# Designing a minibinder against a phosphotransferase EIIB domain

The target is a phosphotransferase system EIIB component type 2/3 domain-containing protein from Eubacteriales.

Target sequence: MARAFKILSACGSGIATSSHVATSIRQGMADRGVNVEVRTCGVNEMSGLIDNVKPTIIVSTTSLESVRNVGDIKVMSGVPLLTGIGKNQFFDEMEGYLKSIS

Starting binder sequence: GFKAVRARPIRDEDGHPGRKFTIIAKSGEEYRLLVWADMPFGELEWVLRELLRRLKGIFSDRDARRIVRIIRRRARRYIREAKRRQ

Modelled complex:
């Protein structure tokens, strides 16, 4: 069983927004045969979770300017998952990146 | 151009309430925005800024701004009302 890529999903504290984004990512990656684990958090918890989870991608529906340790981690906007506009492009980008790093 | 912006109640997998705004283009194509009752206003504004950018790839600048203005007004009202019921 292949190890799952770790995705960290951040929102401005809206629980429903975070849950919806996470569910969409899980389903979209499952449809494409990519194994992911998605963790959700509020932006205030993000610095600690980055250190513990060491995510491959951060997905956000809010500003990350308060987060100091994002570093070189790939950041993607989760807004296409709320709008449906650019949703396929979002999944194509995530899939392509994850496959490029094996 | 666009024909209409409609709104319908929704719930997430855990039963949290929200609204689905549907943007109906004159072409008949539909676009949506999901807004949750617990969404902070700052997050809503950030999401609406991103929505505007994407709508400008589909609609004229004037129409994109009108659509976002309609959604902002209705979404903010919805969130305020939902918070009062809590």
């Amino acid at each position: 069983m292949a190890r799952a890529f770790k995705i960290l999903s951040a929102c401005g504290s809206g629980i429903a927004t975070s849950s919806h984004v996470a569910t969409s990512i899980r389903q979209g990656m499952a449809d494409r045969g990519v194994n992911v684990e998605v963790r959700t958090c509020g932006v205030n918890e993000m610095s600690g979770l980055i250190d513990n989870v060491k995510p491959t991608i951060i997905v956000s529906t809010t500003s990350l300017e308060s987060v100091r340790n994002v570093g070189d981690i790939k950041v993607m906007s989760g807004v296409p998952l709320l709008t449906g506009i650019g949703k396929n492009q979002f999944f194509d980008e995530m899939e392509g990146y994850l496959k490029s790093i094996s | 151009g666009f024909k209409a912006v409609r709104a319908r109640p929704i719930r997430d997998e855990d039963g949290h309430p929200g609204r689905k705004f549907t943007i109906i283009a004159k072409s008949g194509e539909e676009y949506r925005l999901l807004v949750w009752a617990d969404m902070p206003f700052g997050e809503l504004e950030w999401v609406l800024r991103e929505l505007l950018r994407r709508l400008k790839g589909i609609f004229s600048d004037r129409d994109a701004r009108r659509i976002v203005r309609i959604i902002r007004r209705r979404a903010r009202r919805y969130i305020r009302e939902a918070k009062r019921r809590q």

All structures and binding effects described here come from computational prediction, not from laboratory measurement.

## The binder's third strand, first helix and loops

Trial 1 makes the mutations Y31→Q/E43→I in the starting binder. Y31, on the third strand, rests against target I85. E43, in the first helix, touches target C11 and T17 and hydrogen-bonds to T61 and the backbone of G12. Predicted binding after these mutations is reduced, and the starting design remains the running best. The model cannot place the mutant with confidence, so its contacts are unknown. Isoleucine cannot make the glutamate's hydrogen bonds and glutamine offers less nonpolar surface than tyrosine, so either could be responsible.

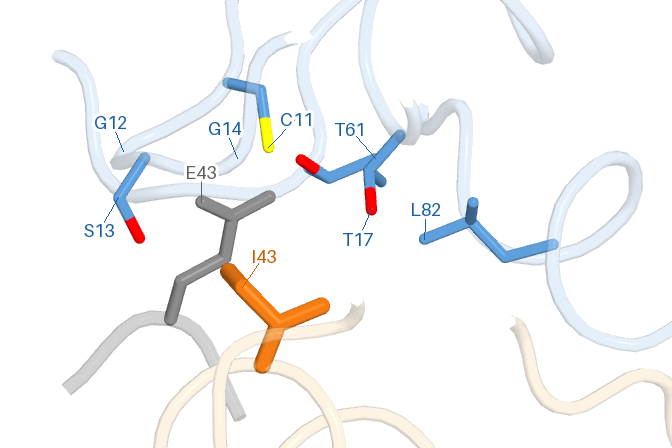
E43→I near target C11, G12, T17 and T61, with the old side chain in gray, the new one in orange and target residues in blue. These views use one predicted model apiece and draw its polar contacts as dashes; the text counts only contacts that most of the models share.

Trial 2 tests L33→V/V47→L. The binder's L33 lies against target L82, while V47 reaches from the helix to target V79 and L82. The modelled pair impairs binding and is dropped. Again no reliable bound arrangement emerges. Both mutations preserve hydrophobic character, which suggests that side-chain shape matters around target L82.

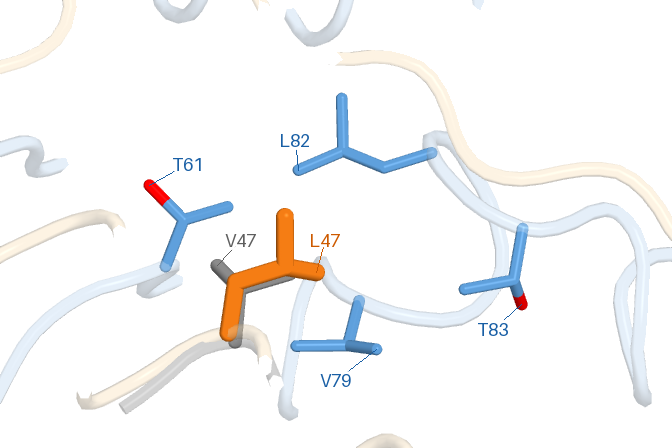
V47→L beside target T61, V79, L82 and T83.

Trial 3 alters two loop positions with D14→L/D38→M. D14 only grazes target S19, whereas D38 contacts target G14 and hydrogen-bonds to the backbone of I15 and A16. The prediction flags essentially no change in affinity, and the starting design stays. L14 is as marginal as its predecessor, M38 merely brushes target G14, and binder P40 gains a contact with target S13. The hydrogen bonds of D38 therefore seem dispensable here, unless the other changes offset their loss.

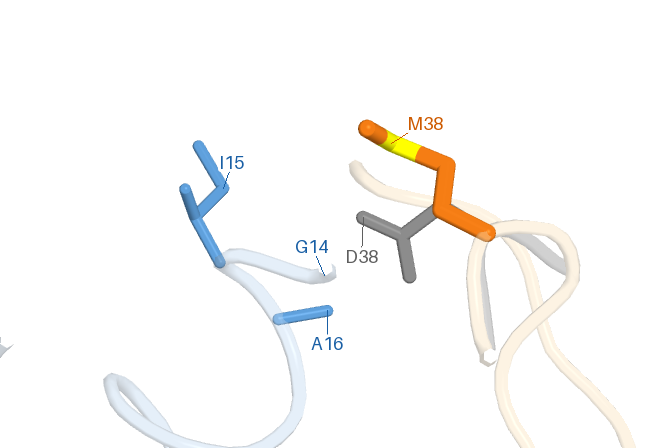
D38→M next to target G14, I15 and A16.

Trial 4 introduces R32→Y/V47→I. R32, on the third strand, touches target T83 and sits near the positive charge of target K87. V47 contacts target V79 and L82. The mutations render the binder far stickier in the model, and both enter the running best.

Y32 now spreads across target L82, T83 and G84 and hydrogen-bonds to the G84 backbone. I47 keeps the valine's contacts and adds target T61. Elsewhere, binder H16 reaches target I15 and binder P40 reaches target S13. Tyrosine plausibly trades charge repulsion for a broad contact, while isoleucine fills more space with the same branching near the backbone as valine. The trial cannot divide the credit between them.

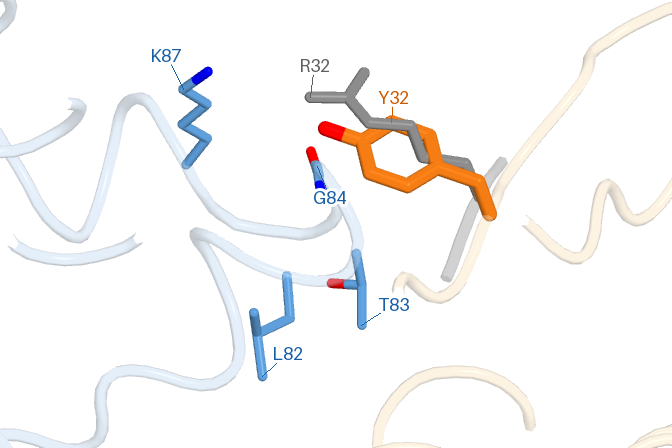
R32→Y with target L82, T83, G84 and K87.

Trial 5 applies E43→I/L55→Q to the new running best. E43 contacts target C11 and hydrogen-bonds to G12 and T61, while L55, farther along the helix, is at the fringe of target I85. Predicted affinity decreases sharply, and neither mutation is kept. No dependable complex is obtained. The recurrence of I43 casts suspicion on losing the glutamate, although a polar residue at 55 might also disturb the binder's own packing.

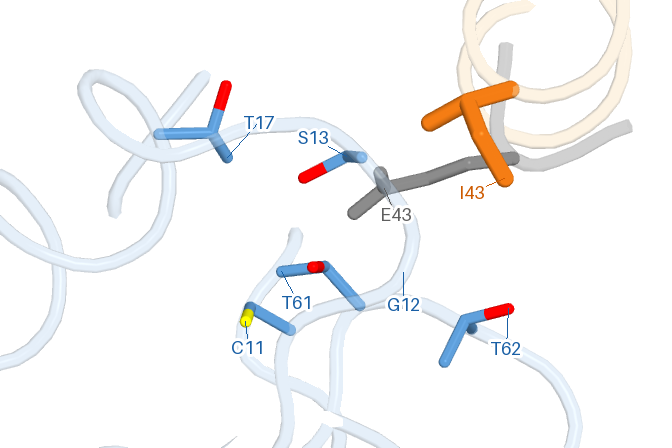
E43→I among target C11, G12, S13, T17, T61 and T62.

Trial 6 is the single mutation W36→F. This third-strand tryptophan lies against A16, T17 and H20 in a target helix. The modelled complex is stabilized, and F36 joins the running best. Phenylalanine touches the same target residues, so the contacts alone do not explain the gain. The smaller ring may simply sit more comfortably against the helix.

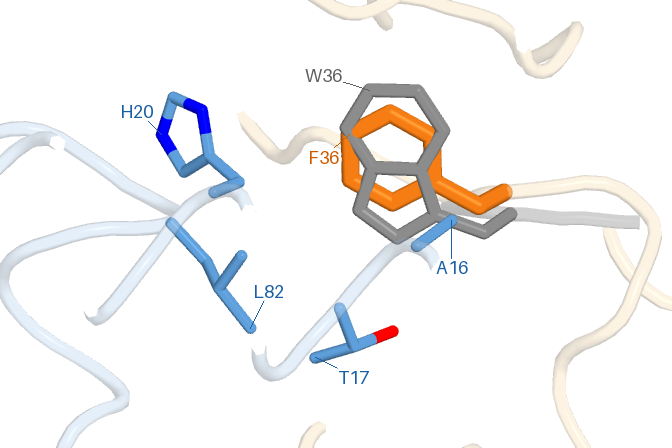
W36→F facing target A16, T17, H20 and L82.

## Contacts around target L82 and T61

Trial 7 combines Y32→D/D38→N. Y32 covers target L82 through G84 and hydrogen-bonds to G84, while D38 at this stage bonds to the backbone of target A16. Predicted binding is greatly reduced, and the running best stands. D32 makes only a backbone-to-backbone hydrogen bond with target T83, N38 drifts to the margins of target S13, I15 and A16, and binder L33 loses target L82. Since position 38 accepted methionine in trial 3, removal of the tyrosine ring is the likelier cause.

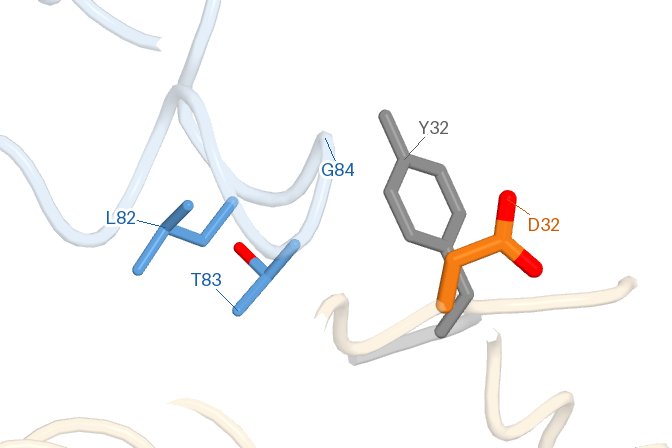
Y32→D alongside target L82, T83 and G84.

Trial 8 makes L33→Y/E43→N. L33 touches target L82, and E43 now nestles against target C11, T61 and T62 with its hydrogen bonds to G12 and T61. In the model this pair severely impairs binding, so it is discarded. Y33 still touches target L82, but N43 retains just a hydrogen bond to the target T61 backbone. Binder P40 and I47 lose target G12 and T61, respectively, and new contacts from binder D14 to target S19 and binder M39 to target T17 do not compensate. A shorter, neutral side chain probably cannot hold both target loops as glutamate does, though the bulk of Y33 may contribute.

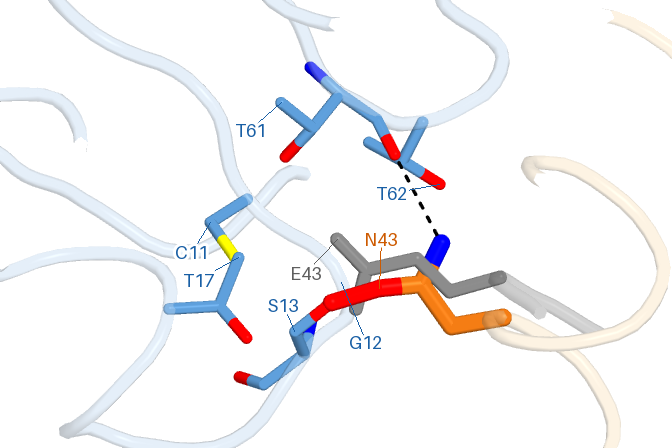
E43→N near target C11, G12, T61 and T62.

Trial 9 tests L34→E/R54→K. L34 contacts target H20 and L82 and pairs its backbone with that of L82. R54, in the helix, lies against target P80 and I85. The prediction flags a loss of affinity, and both mutations are set aside. E34 preserves the backbone pairing and hydrogen-bonds to target H20, as binder E13 now does too, but the leucine's packing is gone. K54 touches only target I85. The added polar bonds apparently do not repay the packing lost at the two positions.

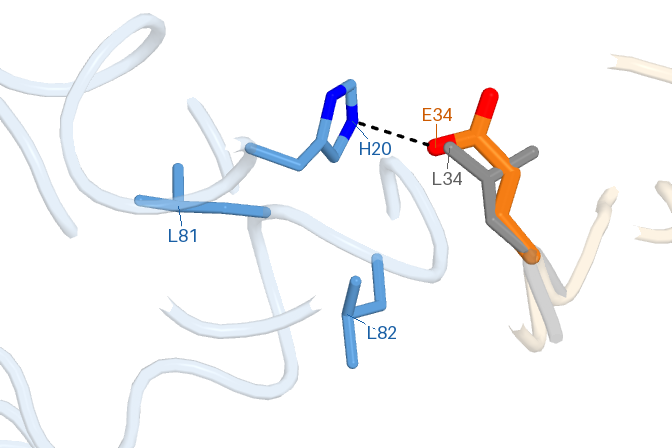
L34→E with target H20, L81 and L82.

Trial 10 changes only W46→F. This helix tryptophan spans target T61, T62, S63 and V79. The mutation leaves the modelled binder about as sticky as before, and the running best keeps W46. F46 still covers target T61 through S63 but no longer reaches V79. A smaller aromatic ring seems sufficient, perhaps because binder I47 and E50 also lie by target V79.

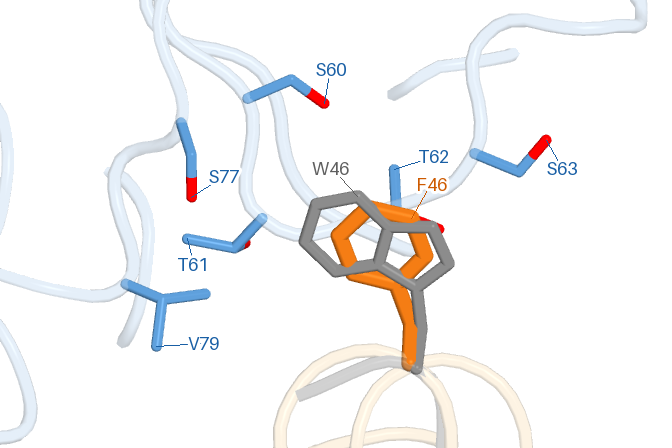
W46→F over target T61, T62, S63 and V79.

Trial 11 introduces E43→D/I47→D, a helical turn apart. E43 bridges the target loops carrying G12 and T61, and I47 fits against target T61, V79 and L82. Predicted affinity falls steeply, and the pair is not retained.

D43 still hydrogen-bonds to target G12 and exchanges its T61 bond for one to T62, but it loses its packing. D47 makes only glancing contact with the isoleucine's former partners. Binder L33 and P40 lose target L82 and G12, although binder Y32 gains a backbone bond to target T83. A carboxylate beside nonpolar V79 and L82 is probably costly, so this trial cannot show whether aspartate alone would serve at 43.

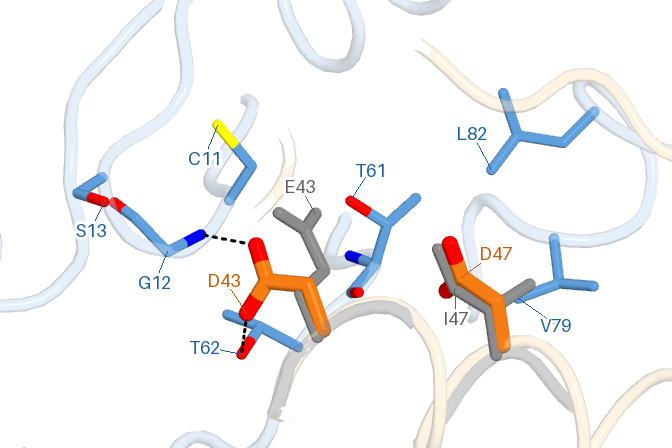
E43→D/I47→D near target G12, T61, T62, V79 and L82.

## The interface from target A16 to I85

Trial 12 pairs D12→N/L51→F. D12, on the first strand, skims target A16, and L51, in the helix, now has only marginal contact with target T83 and I85. The modelled complex is stabilized, and both mutations pass into the running best. N12 hydrogen-bonds to the target A16 backbone, F51 settles against target T83 and I85, and binder D14 bonds to target S19. An amide can donate a hydrogen bond where a carboxylate cannot, and the larger ring may close a gap left by leucine. Either or both could account for the gain.

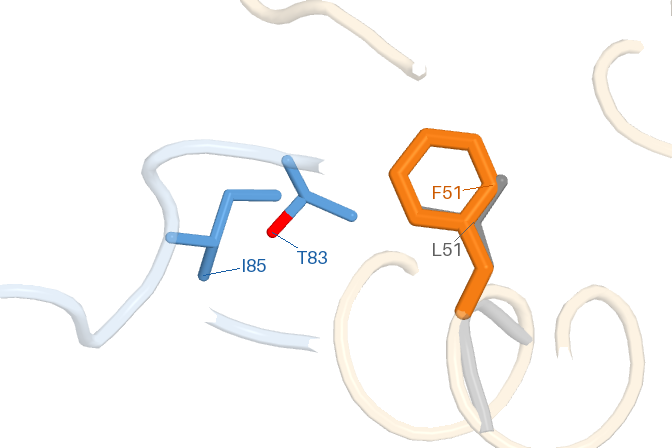
L51→F beside target T83 and I85.

Trial 13 makes Y32→K/E43→W. Y32 lies across target L82 through G84, and E43 contacts target C11, T61 and T62 while bonding to G12 and T61. Predicted binding is much reduced, and the running best is unchanged. K32 scarcely meets the surface that tyrosine covered and restores a positive charge at this position. W43 touches target G12, S13, T17, T61 and L82 and bonds to the T61 backbone. Binder R54 gains target V79, but binder P40, W46 and I47 lose target G12, S63 and T61, respectively. The bulky ring may make its contacts by pushing its neighbors away.

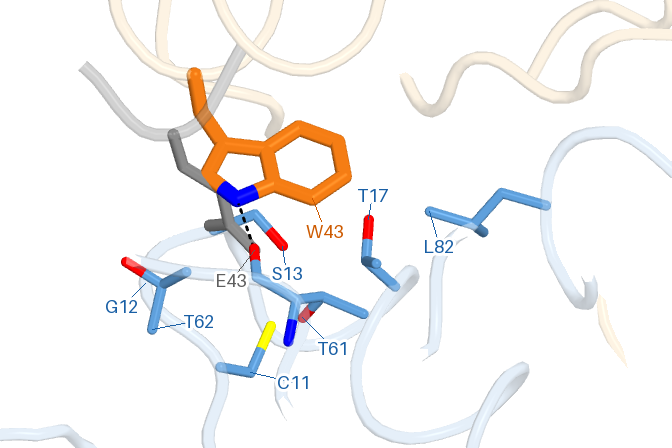
E43→W among target G12, S13, T17, T61 and L82.

Trial 14 tests Y31→I/F36→Y on the third strand. Y31 touches target I85, and F36 touches target A16, T17 and H20. The modelled mutations leave binding roughly unaffected and are not carried forward. Both new residues keep those partners, although binder E43 loses target T62 and binder I58 loses target I85. Position 31 seems to need only a hydrophobic surface, while position 36 appears to have room for a hydroxyl group.

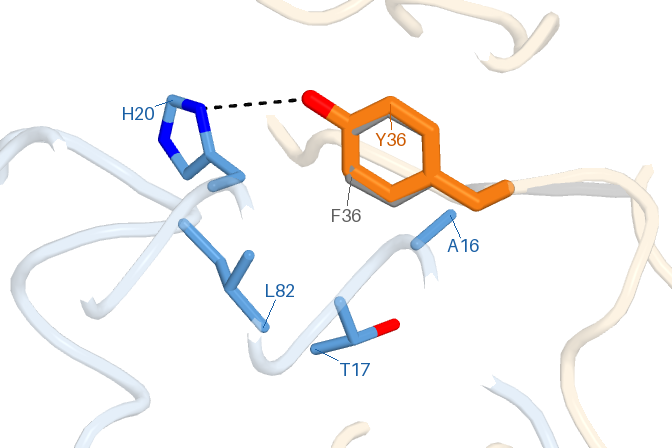
F36→Y facing target A16, T17, H20 and L82.

Trial 15 combines F36→H/P40→A. F36 lies on the target helix at A16, T17 and H20, and the loop residue P40 contacts target G12 and S13. The prediction flags no appreciable change in affinity, so the running best stays. H36 keeps the ring's contacts and adds a hydrogen bond to target T17, which binder M39 also touches. A40 only brushes target S13, while binder E13 and E43 lose packing against target T23 and T61. Small gains and losses may cancel.

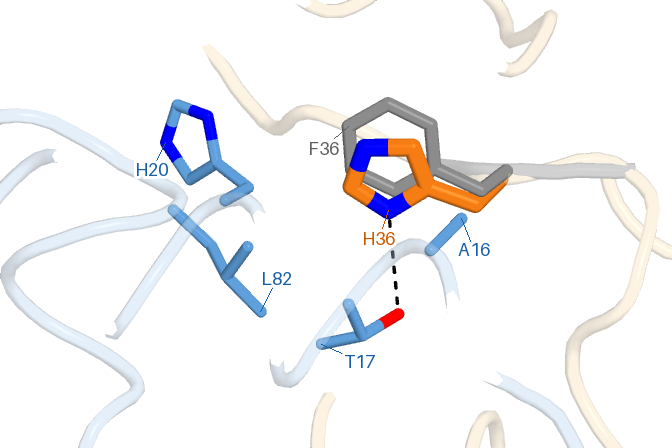
F36→H with target A16, T17, H20 and L82.

Trial 16 makes E13→A, shortening a binder loop residue that touches target T23. Predicted affinity holds about level, and E13 is retained. Alanine hardly reaches target T23, suggesting that this peripheral contact contributes little.

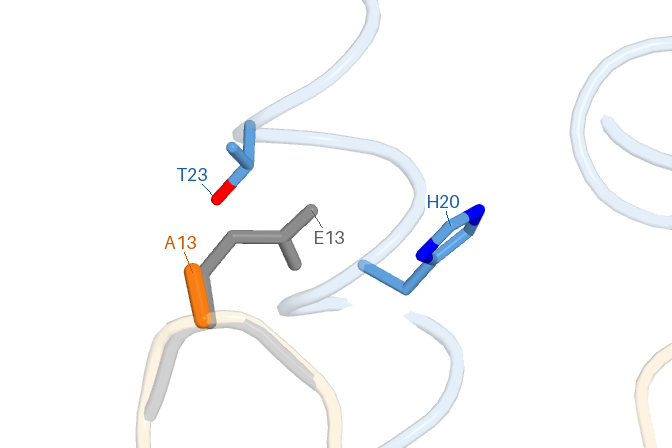
E13→A near target H20 and T23.

## What the target wants

The best design overall comes from trial 12 and carries D12→N/R32→Y/W36→F/V47→I/L51→F. Its interface is confidently modelled, and its predicted binding is far better than that of the starting design.

Final binder sequence: GFKAVRARPIRNEDGHPGRKFTIIAKSGEEYYLLVFADMPFGELEWILREFLRRLKGIFSDRDARRIVRIIRRRARRYIREAKRRQ

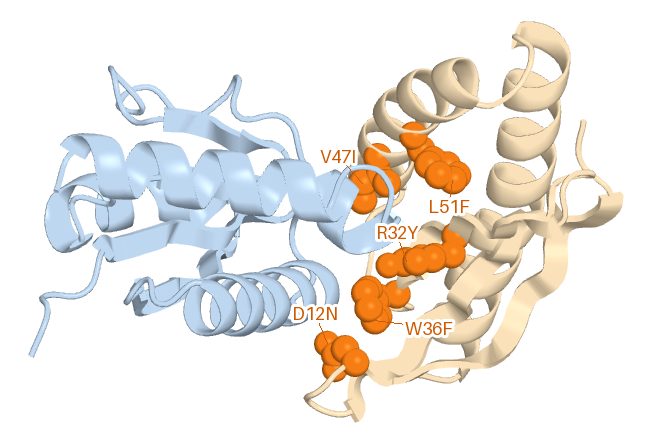
The whole final complex, with the target in pale blue, the binder in pale orange and the side chains that differ from the start as orange spheres.

The predictions favor close, largely hydrophobic packing over the target stretch from V79 to I85. The binder supplies tyrosine at 32, leucines at 33 and 34, isoleucine at 47 and phenylalanine at 51, with arginine at 54 against target P80 and I85. Hydrogen bonds from binder L34 to the target L82 backbone and from binder Y32 to the target G84 backbone help position the strand.

Between the target's G12 and T61 loops, the predictions favor glutamate at binder position 43. Every replacement fares worse, though each comes with a second mutation. Against target A16, T17 and H20, a single aromatic ring at binder position 36 is preferred to tryptophan, and asparagine at 12 offers a nearby backbone hydrogen bond. Binder position 46 accepts either aromatic residue tried, and positions 13, 14, 31, 38 and 40 show some tolerance.

On the evidence of paired mutations, the changes to avoid are charged residues at binder positions 32, 34 and 47, and shorter, nonpolar or bulky substitutes for E43. Even conservative swaps at 33 and 47 call for care, because the modelled surface around target L82 appears to select for shape as well as hydrophobicity.